User: The binder here, a nanobody, lies across a face of its target made of neighboring strands and the loops that edge them. The target is a DUF4431 domain-containing protein from Xanthomonas, and these are the chains, each numbered sequentially from its first residue.
Target: MLLILCVAIAAPACAQSYRYGAPEVTLQGMLISATGQTPDGAEVTYPALKLIAPLTVEATDGKEDFEPSATGITLLQLSLDATTMRAFKQLKGRQARVSGTLFHSDNGHHYTDVLLSVTSVSDKN
Starting binder: DVQLQESGGGSVQAGGSLTLSCTASGLTSGDNSMGWYRQAPGKERELIATISYDGRTKYKDSVQGRFIITRDNTGDNTKSTVTLQMNRLKPEDTAVYYCNTIFGPYGFQTWGQGTRVTVSS

Predicted complex (target, then binder):
Amino acid sequence: MLLILCVAIAAPACAQSYRYGAPEVTLQGMLISATGQTPDGAEVTYPALKLIAPLTVEATDGKEDFEPSATGITLLQLSLDATTMRAFKQLKGRQARVSGTLFHSDNGHHYTDVLLSVTSVSDKN
Amino acid sequence: DVQLQESGGGSVQAGGSLTLSCTASGLTSGDNSMGWYRQAPGKERELIATISYDGRTKYKDSVQGRFIITRDNTGDNTKSTVTLQMNRLKPEDTAVYYCNTIFGPYGFQTWGQGTRVTVSS
Repeated sequence: MLLILCVAIAAPACAQSYRYGAPEVTLQGMLISATGQTPDGAEVTYPALKLIAPLTVEATDGKEDFEPSATGITLLQLSLDATTMRAFKQLKGRQARVSGTLFHSDNGHHYTDVLLSVTSVSDKN
Repeated sequence: DVQLQESGGGSVQAGGSLTLSCTASGLTSGDNSMGWYRQAPGKERELIATISYDGRTKYKDSVQGRFIITRDNTGDNTKSTVTLQMNRLKPEDTAVYYCNTIFGPYGFQTWGQGTRVTVSS
């Protein structure tokens, strides 16, 4: 039996769980433009991170209606400002590290169940 | 362009209260969310409270029950003002507080410049 040791040298290792609004996380994946629909049916594209590995976000105690458990998350819509949008455009189609805060969708312009409010985008290399 | 103007902040002794205010202008729709983040010296920026356009609130556990976020929107959806009432302040609440809004059909965001809050013991 392989014992997976989660050592503090790197990110938490294995079946990692996240929390909404937790201190800033860094996630890795490919920067892409993804497609969604507005509430009135119009097609839009939005900046997204396609994750290397699925993540799980735990429900928030006392707020499960708004921040439910989310499992198997492989795509996160990114909320970018002008600076991080420029980095996104420059790195689109490539692997990147993206840091920010996880939050749950709460309106029809949130096209994934879990989103990232981005503070930085950097090249994986 | 959406612009944020923050006000409030300052120094207070532990147990005291402060109110922060942030006005977002240049909005074009009414489905934006607003929130407050903070960054203490040597720490990463953290989300502490959010409020949706329709008034749904979320709080970080460490401020739940002490901080109250409210908002007031203009009827034409071009401005929103959010306030953060901070009660029973503790020294660990010392940080620069940043207003944030997420808006538009692409989930674009913008940040305020930050306002300092210092809580002395």
What does the starting binder touch?

Advisor: Its third loop, CDR3, does most of the work. Ile102 rests on the target's Ser79 and Phe103, Phe108 covers Leu80, Asp81 and Met85, and Gln109 hydrogen-bonds along the strands at Ser79, Leu80, Ser117 and Val118. At the edges, the binder's Asp31 meets the target's Asn107 and His109, while Lys58 pairs with Glu67. All structures and binding outcomes discussed here come from computation; none is a laboratory measurement.

User: Trial 1 puts isoleucine in place of Tyr106, in CDR3. The tyrosine packs against the target's Thr45. Is the variant an upgrade or a downgrade?

Advisor: An upgrade, and a large one, by prediction; it becomes the template. Ile106 now packs on the target's Tyr46, and its backbone hydrogen-bonds to Gln77. Nearby, Gly104 gains a backbone hydrogen bond to His109. A compact, non-polar side chain probably suits this spot better than a bulky one with a hydroxyl.

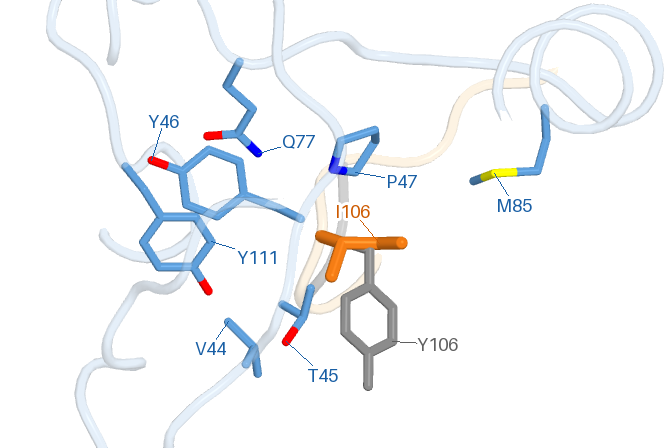
Isoleucine in place of the binder's Tyr106, near the target's Thr45, Tyr46 and Gln77; old side chain gray, new one orange, target residues blue. The close-ups each come from a single predicted structure, whose polar contacts are dashed; some don't hold up in repeat predictions, and the text doesn't count them.

User: Trial 2 makes two substitutions: phenylalanine in place of Tyr59 in CDR2, and aspartate in place of Asn100 in CDR3. Tyr59 grazes the target's Lys63, and Asn100 just reaches Ser117. What's the binding verdict?

Advisor: Unfavorable: much weaker predicted binding, so the template stays. The model finds no reliable placement for the variant, which leaves no new contacts to compare. Such slight contacts don't explain so large a drop, and the pair can't be separated.

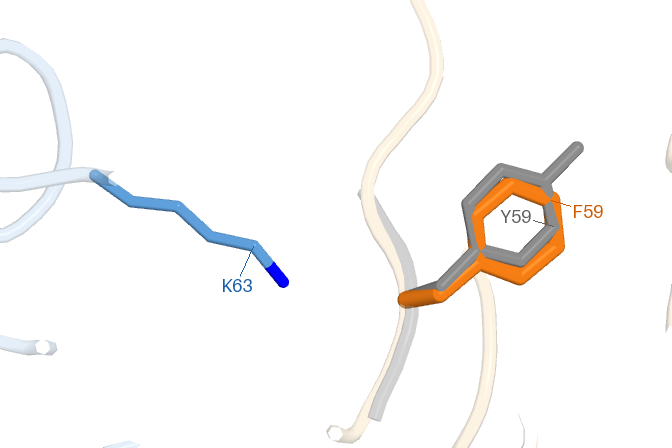
Phenylalanine in place of the binder's Tyr59, laid onto the template's pose beside the target's Lys63.

User: Trial 3 works at the end of CDR3, with leucine in place of Phe108 and asparagine in place of Gln109. Phe108 packs on the target's Leu80, Asp81 and Met85. What does Gln109 do, and would the pair help or hurt?

Advisor: Gln109's side chain hydrogen-bonds to the backbone of the target's Ser79 and Val118, and it also bonds to Ser117. Its own backbone pairs with Leu80's. The pair is predicted to hurt, badly, and the template is unchanged. The binding pose becomes unreliable. Both new side chains are smaller, so lost reach is a plausible cause, though this trial can't say at which position.

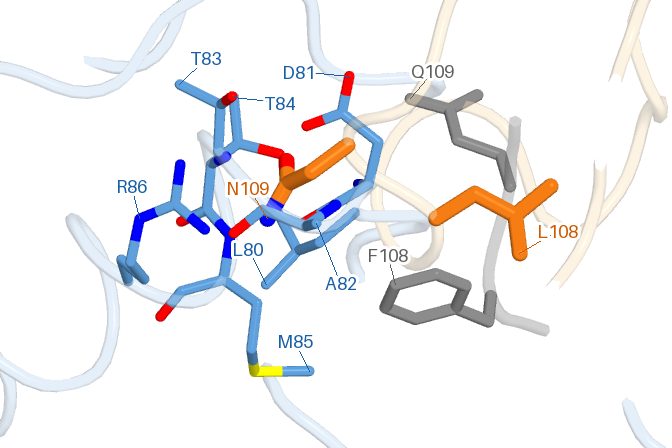
Leucine in place of Phe108 and asparagine in place of Gln109 on the binder, laid onto the template's pose near the target's Leu80, Asp81 and Met85.

User: Trial 4 puts glutamine in place of Pro105 and serine in place of Gln109. Pro105 offers a backbone hydrogen bond to the target's Tyr111, and Gln109 has the network just described. Would the binder hold the target more firmly?

Advisor: No, far less firmly, according to the model; the template stands. No trustworthy pose emerges. Serine is much shorter than glutamine and may not reach the same partners, but the change at Pro105 could contribute too.

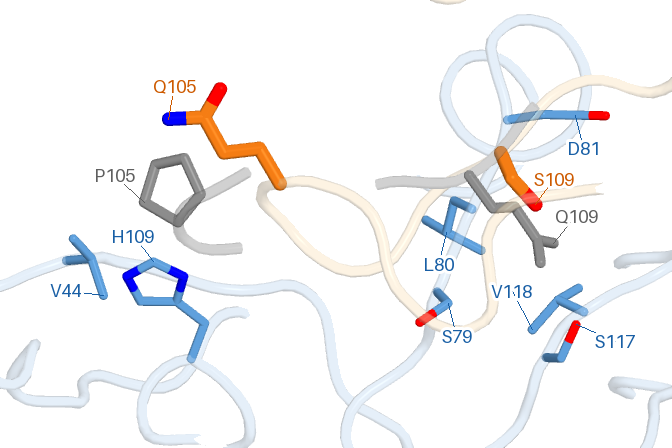
Glutamine in place of Pro105 and serine in place of Gln109 on the binder, laid onto the template's pose near the target's Ser79, Leu80, Ser117 and Val118.

User: In trial 5, threonine takes the place of Ile106 and tyrosine that of Phe108. Ile106 packs on the target's Tyr46 and bonds through its backbone to Gln77; Phe108 covers Leu80, Asp81 and Met85. Does this strengthen, weaken or preserve binding?

Advisor: Weakens it, by a large margin in this estimate, and the template remains. The variant has no dependable pose. Each substitution adds a hydroxyl to a side chain that packs on the target, which may be unwelcome, but the two effects are not isolated.

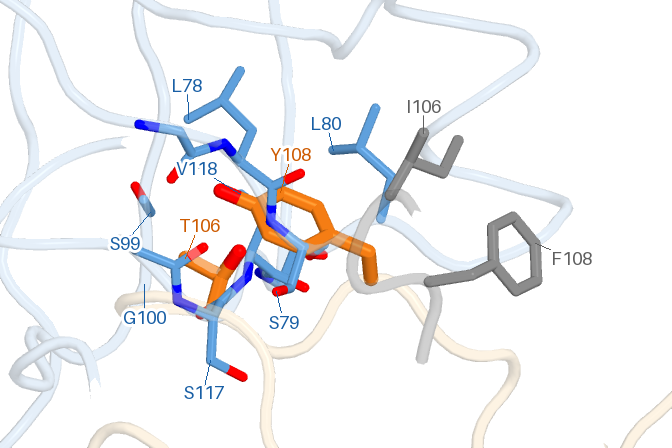
Threonine in place of Ile106 and tyrosine in place of Phe108 on the binder, laid onto the template's pose near the target's Gln77, Ser79 and Leu80.

User: Trial 6 is a single substitution: asparagine in place of Gln109, the residue that bonds to the target's Ser79, Leu80, Ser117 and Val118. After it, does the binder attach better than before?

Advisor: No, it is predicted to attach much less well, so the template is kept. Again the model can't place the binder with confidence. Asparagine carries the same amide group on a side chain one carbon shorter, so length is the likely issue. This swap alone is enough for a large predicted loss.

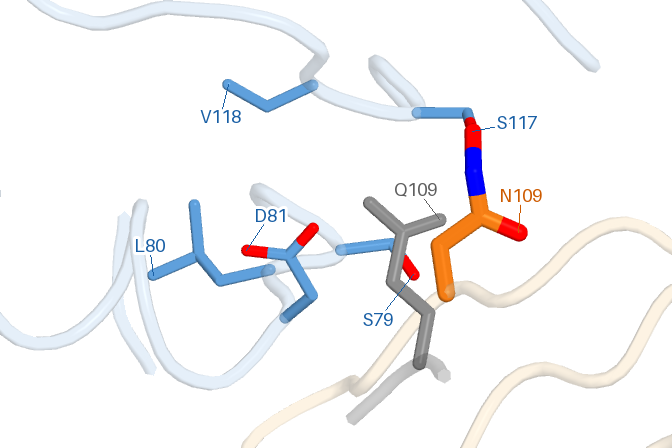
Asparagine in place of the binder's Gln109, near the target's Ser79, Leu80, Asp81, Ser117 and Val118.

User: Trial 7 combines lysine in place of Asp31, in CDR1, with threonine in place of Ile106. Asp31 hydrogen-bonds to the target's His109 and packs on it; Ile106 sits on Tyr46 and bonds to Gln77. Upgrade or downgrade?

Advisor: A downgrade, predicted to be severe; the template carries on. The variant's pose is not reliable. Lysine reverses the charge beside His109, and threonine is more polar than isoleucine. Either could matter, and the trial doesn't show which does.

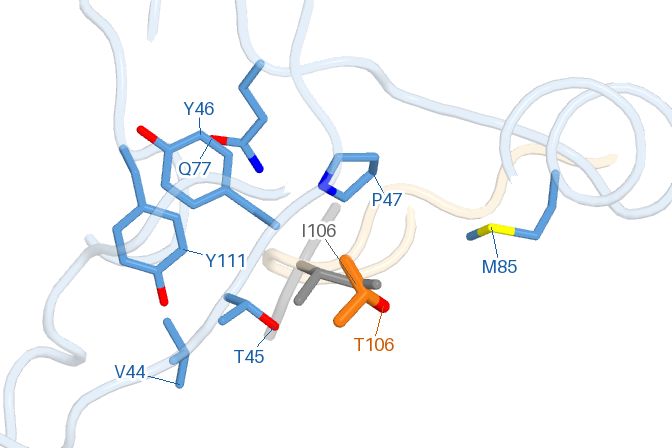
Threonine in place of the binder's Ile106, near the target's Val44, Tyr46 and Gln77.

User: Trial 8 places glycine at Ile106 and asparagine at Gln109. The template's contacts there are the same: Tyr46 and Gln77 for the isoleucine, the strand network for the glutamine. What's the verdict?

Advisor: Unfavorable: far weaker predicted binding, with no change of template. No pose can be trusted. The asparagine already does this much harm alone, so the glycine's share is unknown, although it does remove the whole side chain that packs on Tyr46.

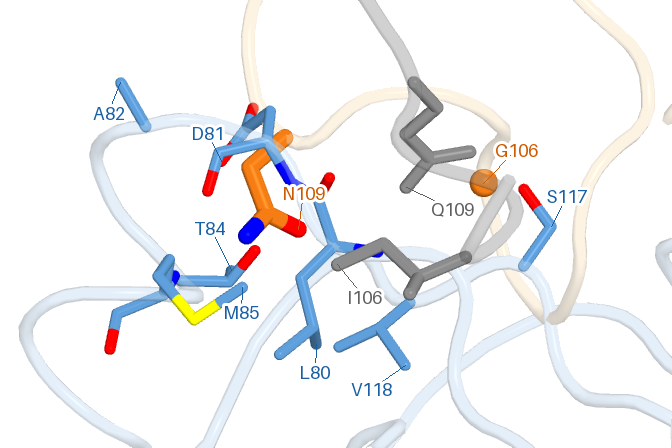
Glycine in place of Ile106 and asparagine in place of Gln109 on the binder, laid onto the template's pose near the target's Leu80, Met85, Ser117 and Val118.

User: Trial 9 moves to CDR2, with asparagine in place of Lys58. In the template this lysine only brushes the target's Glu67. Would the substitution help or hurt?

Advisor: Neither, really; predicted binding is about the same, and the template is retained. Asn58 packs on the target's Phe66, while the binder's Glu46 loses its packing on Pro23. One modest contact may simply offset the other.

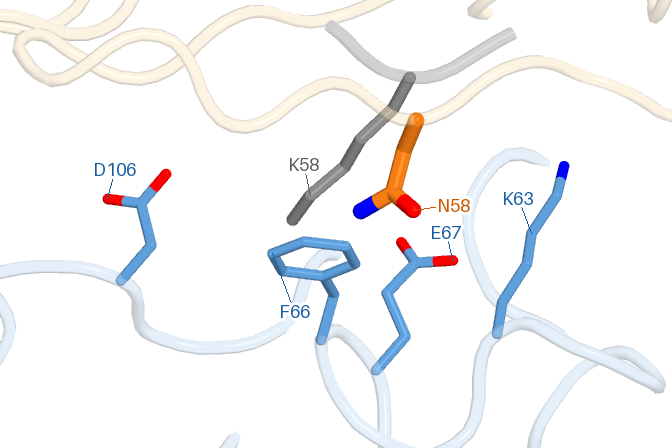
Asparagine in place of the binder's Lys58, near the target's Lys63, Phe66, Glu67 and Asp106.

User: Trial 10 tries phenylalanine in place of Ile106 together with leucine in place of Phe108. The isoleucine holds Tyr46 and Gln77, the phenylalanine Leu80, Asp81 and Met85. Does the binder grip the target more firmly?

Advisor: No, much less firmly by prediction, so the template stays. Phe106 shifts onto the target's Val44 and gives up the bond to Gln77. Leu108 only skims Leu80 and Met85. Gln109 gains packing on Ser117, but Gly104 loses its bond to His109. Non-polar character alone may not be enough at 106; size probably counts as well, though the change at 108 clouds that reading.

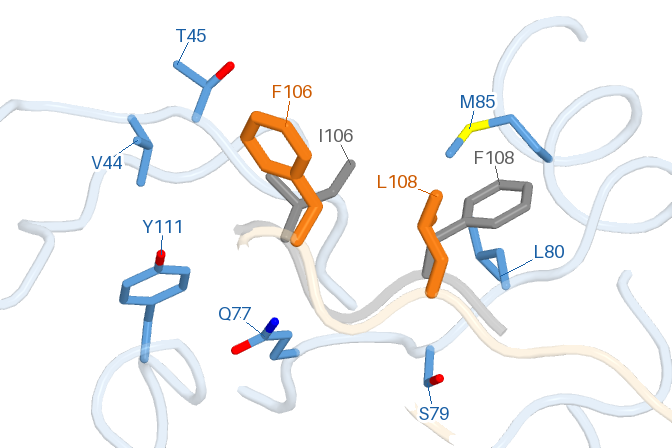
Phenylalanine in place of Ile106 and leucine in place of Phe108 on the binder, near the target's Val44, Gln77, Leu80 and Met85.

User: Trial 11 has arginine in place of Ile106 and glutamine in place of Gly107. Ile106 keeps its usual partners, and Gly107 makes a backbone hydrogen bond to the target's Ser79. Strengthens, weakens or preserves?

Advisor: Weakens, and heavily, by this estimate; the template is unchanged. The binder settles in a different pose, where neither new residue keeps a lasting contact with the target. A long, charged side chain is a poor match for the isoleucine's packing site, but the larger residue at 107 may also be to blame.

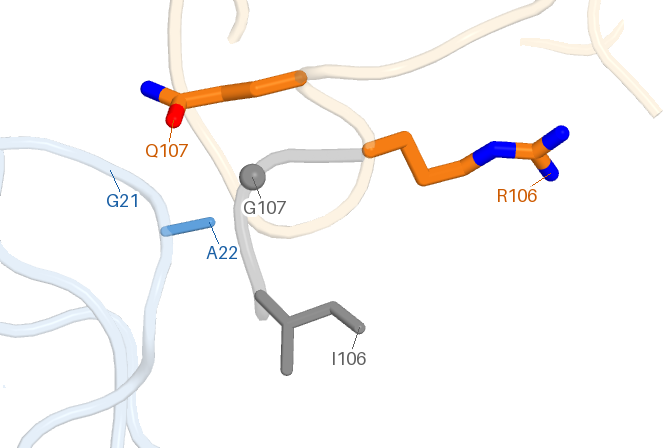
Arginine in place of Ile106 and glutamine in place of Gly107, with the template binder laid onto the variant's pose near the target's Gly21 and Ala22.

User: Trial 12 substitutes arginine for Pro105 and threonine for Gly107. Both old residues use their backbones: Pro105 bonds to the target's Tyr111, Gly107 to Ser79. Does the binder attach better afterwards?

Advisor: No, far less well in the prediction, and the template holds. The model offers no firm pose. Both new side chains are bulkier and could disturb those backbone bonds, but neither is tested alone.

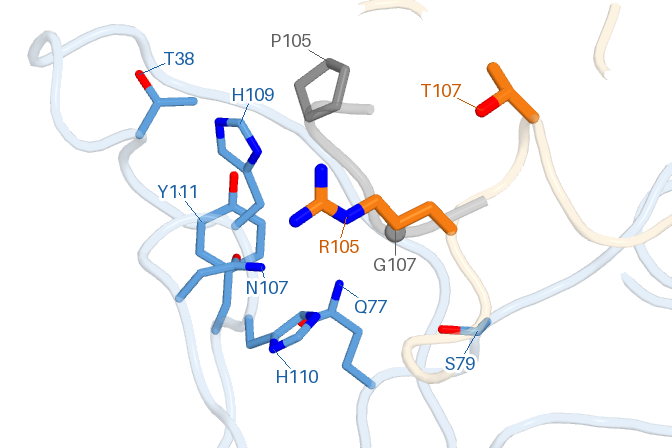
Arginine in place of Pro105 and threonine in place of Gly107 on the binder, laid onto the template's pose near the target's Ser79, His109 and Tyr111.

User: Trial 13 pairs isoleucine in place of Thr57, in CDR2, with alanine in place of Gly107. Thr57 has no stable contact with the target; Gly107 has its backbone bond to Ser79. Is this an upgrade or a downgrade?

Advisor: An upgrade, a clear one by prediction, and the new template. Ala107 keeps the bond to Ser79, and Ile57 lightly touches the target's Lys63. The binder's Tyr53 now packs on Asn107, while Asp31 loses its packing on His109 and Tyr37 its bond to Ser117. These mixed contacts don't fully explain the gain. Alanine is at least small enough to leave the backbone bond intact.

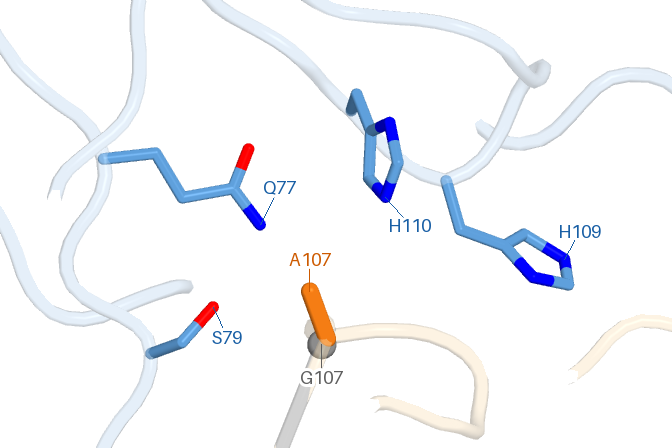
Alanine in place of the binder's Gly107, near the target's Gln77, Ser79, His109 and His110.

User: Trial 14 builds on that with isoleucine in place of Ser52, in CDR2, and histidine in place of Phe108. Ser52 barely meets the target's Asp106; Phe108 still covers Leu80, Asp81 and Met85. What's the verdict?

Advisor: Favorable: plainly stronger predicted binding, so this variant becomes the template. Ile52 packs on Asp106, Ile57 gains a backbone bond to Lys63, and Lys58 bonds to Thr60. His108 touches Leu80 and Met85 only lightly. The added CDR2 contacts may outweigh the lost packing at 108, but the two substitutions aren't separated.

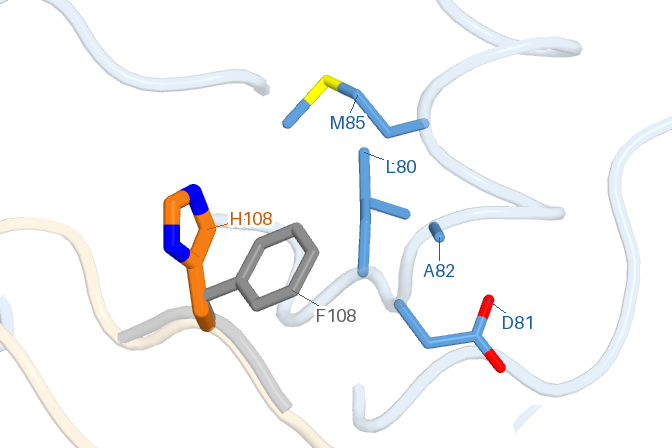
Histidine in place of the binder's Phe108, near the target's Leu80, Asp81, Ala82 and Met85.

User: Trial 15 places glutamine at Ile102 and aspartate at Ile106. Ile102 packs on the target's Ser79 and Phe103; Ile106 now packs on Val44 as well as Tyr46 and still bonds to Gln77. Help or hurt?

Advisor: Hurt, and greatly, the model predicts; the template survives. No credible pose is found. Two non-polar side chains give way to a polar one and a charged one, a likely mismatch with the packing here, though the blame can't be divided.

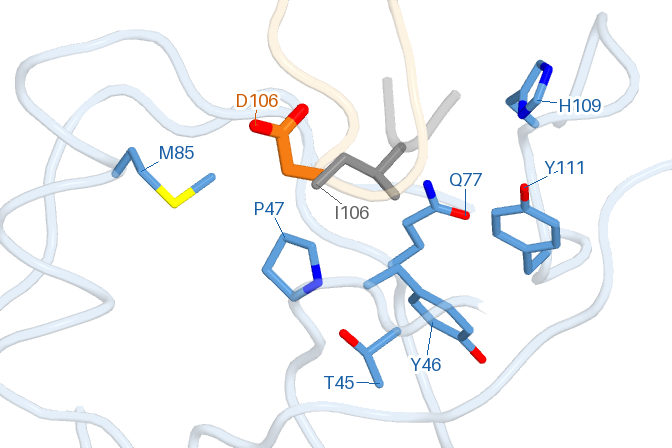
Aspartate in place of the binder's Ile106, near the target's Tyr46, Gln77, His109 and Tyr111.

User: Trial 16 puts tryptophan in place of His108, which lightly touches the target's Leu80 and Met85. Would the binder hold more firmly?

Advisor: No, about as firmly as before, by prediction, so the template isn't replaced. Trp108 packs on Leu80, Asp81 and Met85, and Lys58 packs on Phe66 but loses its bond to Thr60. The broad aromatic ring recovers contact at 108 without a predicted gain, so extra packing there seems to add little.

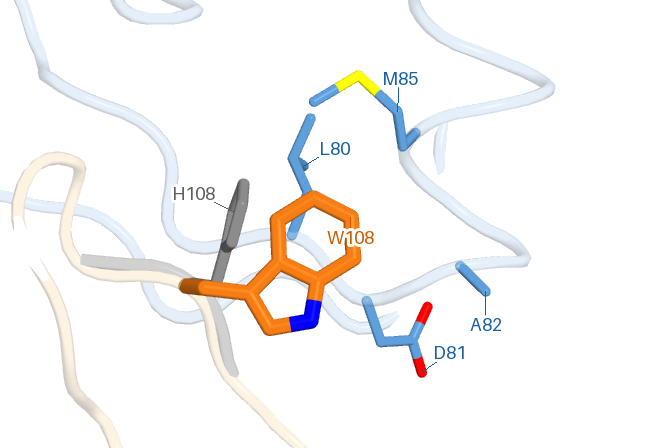
Tryptophan in place of the binder's His108, near the target's Leu80, Asp81, Ala82 and Met85.

User: Which design is best overall?

Advisor: The template from trial 14, predicted to bind far better than the starting binder. It carries isoleucine at 52, 57 and 106, alanine at 107 and histidine at 108.
Best design: DVQLQESGGGSVQAGGSLTLSCTASGLTSGDNSMGWYRQAPGKERELIATIIYDGRIKYKDSVQGRFIITRDNTGDNTKSTVTLQMNRLKPEDTAVYYCNTIFGPIAHQTWGQGTRVTVSS

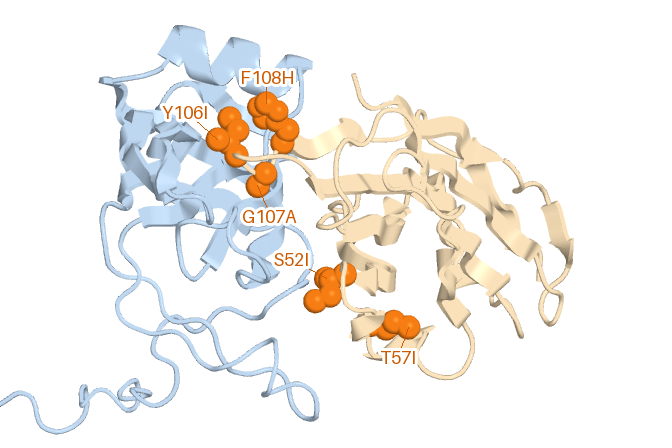
The whole complex, target pale blue and binder pale orange, with the side chains that differ from the start shown as orange spheres.

User: What does this target want from a binder?

Advisor: The predictions favor a CDR3 that fits closely along the strands. At 106 they favor a compact, non-polar side chain: isoleucine over tyrosine is the clean comparison. Threonine, glycine, phenylalanine, arginine and aspartate all appear in failed pairs, so the case against each is suggestive.

Position 109 wants glutamine, long enough to bond with the target's Ser79, Ser117 and Val118. Asparagine alone is predicted to be very costly, and serine fares no better in its pair.

At 107, small is the safer choice: alanine keeps the backbone bond to Ser79, while glutamine and threonine appear only in losing pairs. Pro105 is best left alone, as both variants that change it do badly, though never by that change alone. Keeping Ile102 non-polar against the target's Phe103 also looks sensible, on similarly shared evidence.

Position 108 is more forgiving: histidine and tryptophan come out nearly equal. In CDR2, isoleucine at 52 and 57 accompanies gains near the target's Asp106 and Lys63, without proof that either causes them, and Lys58 tolerates asparagine in the one setting tried. Above all, the predictions warn against shortening Gln109, and they give little encouragement to placing polar, charged or bulky side chains at 106.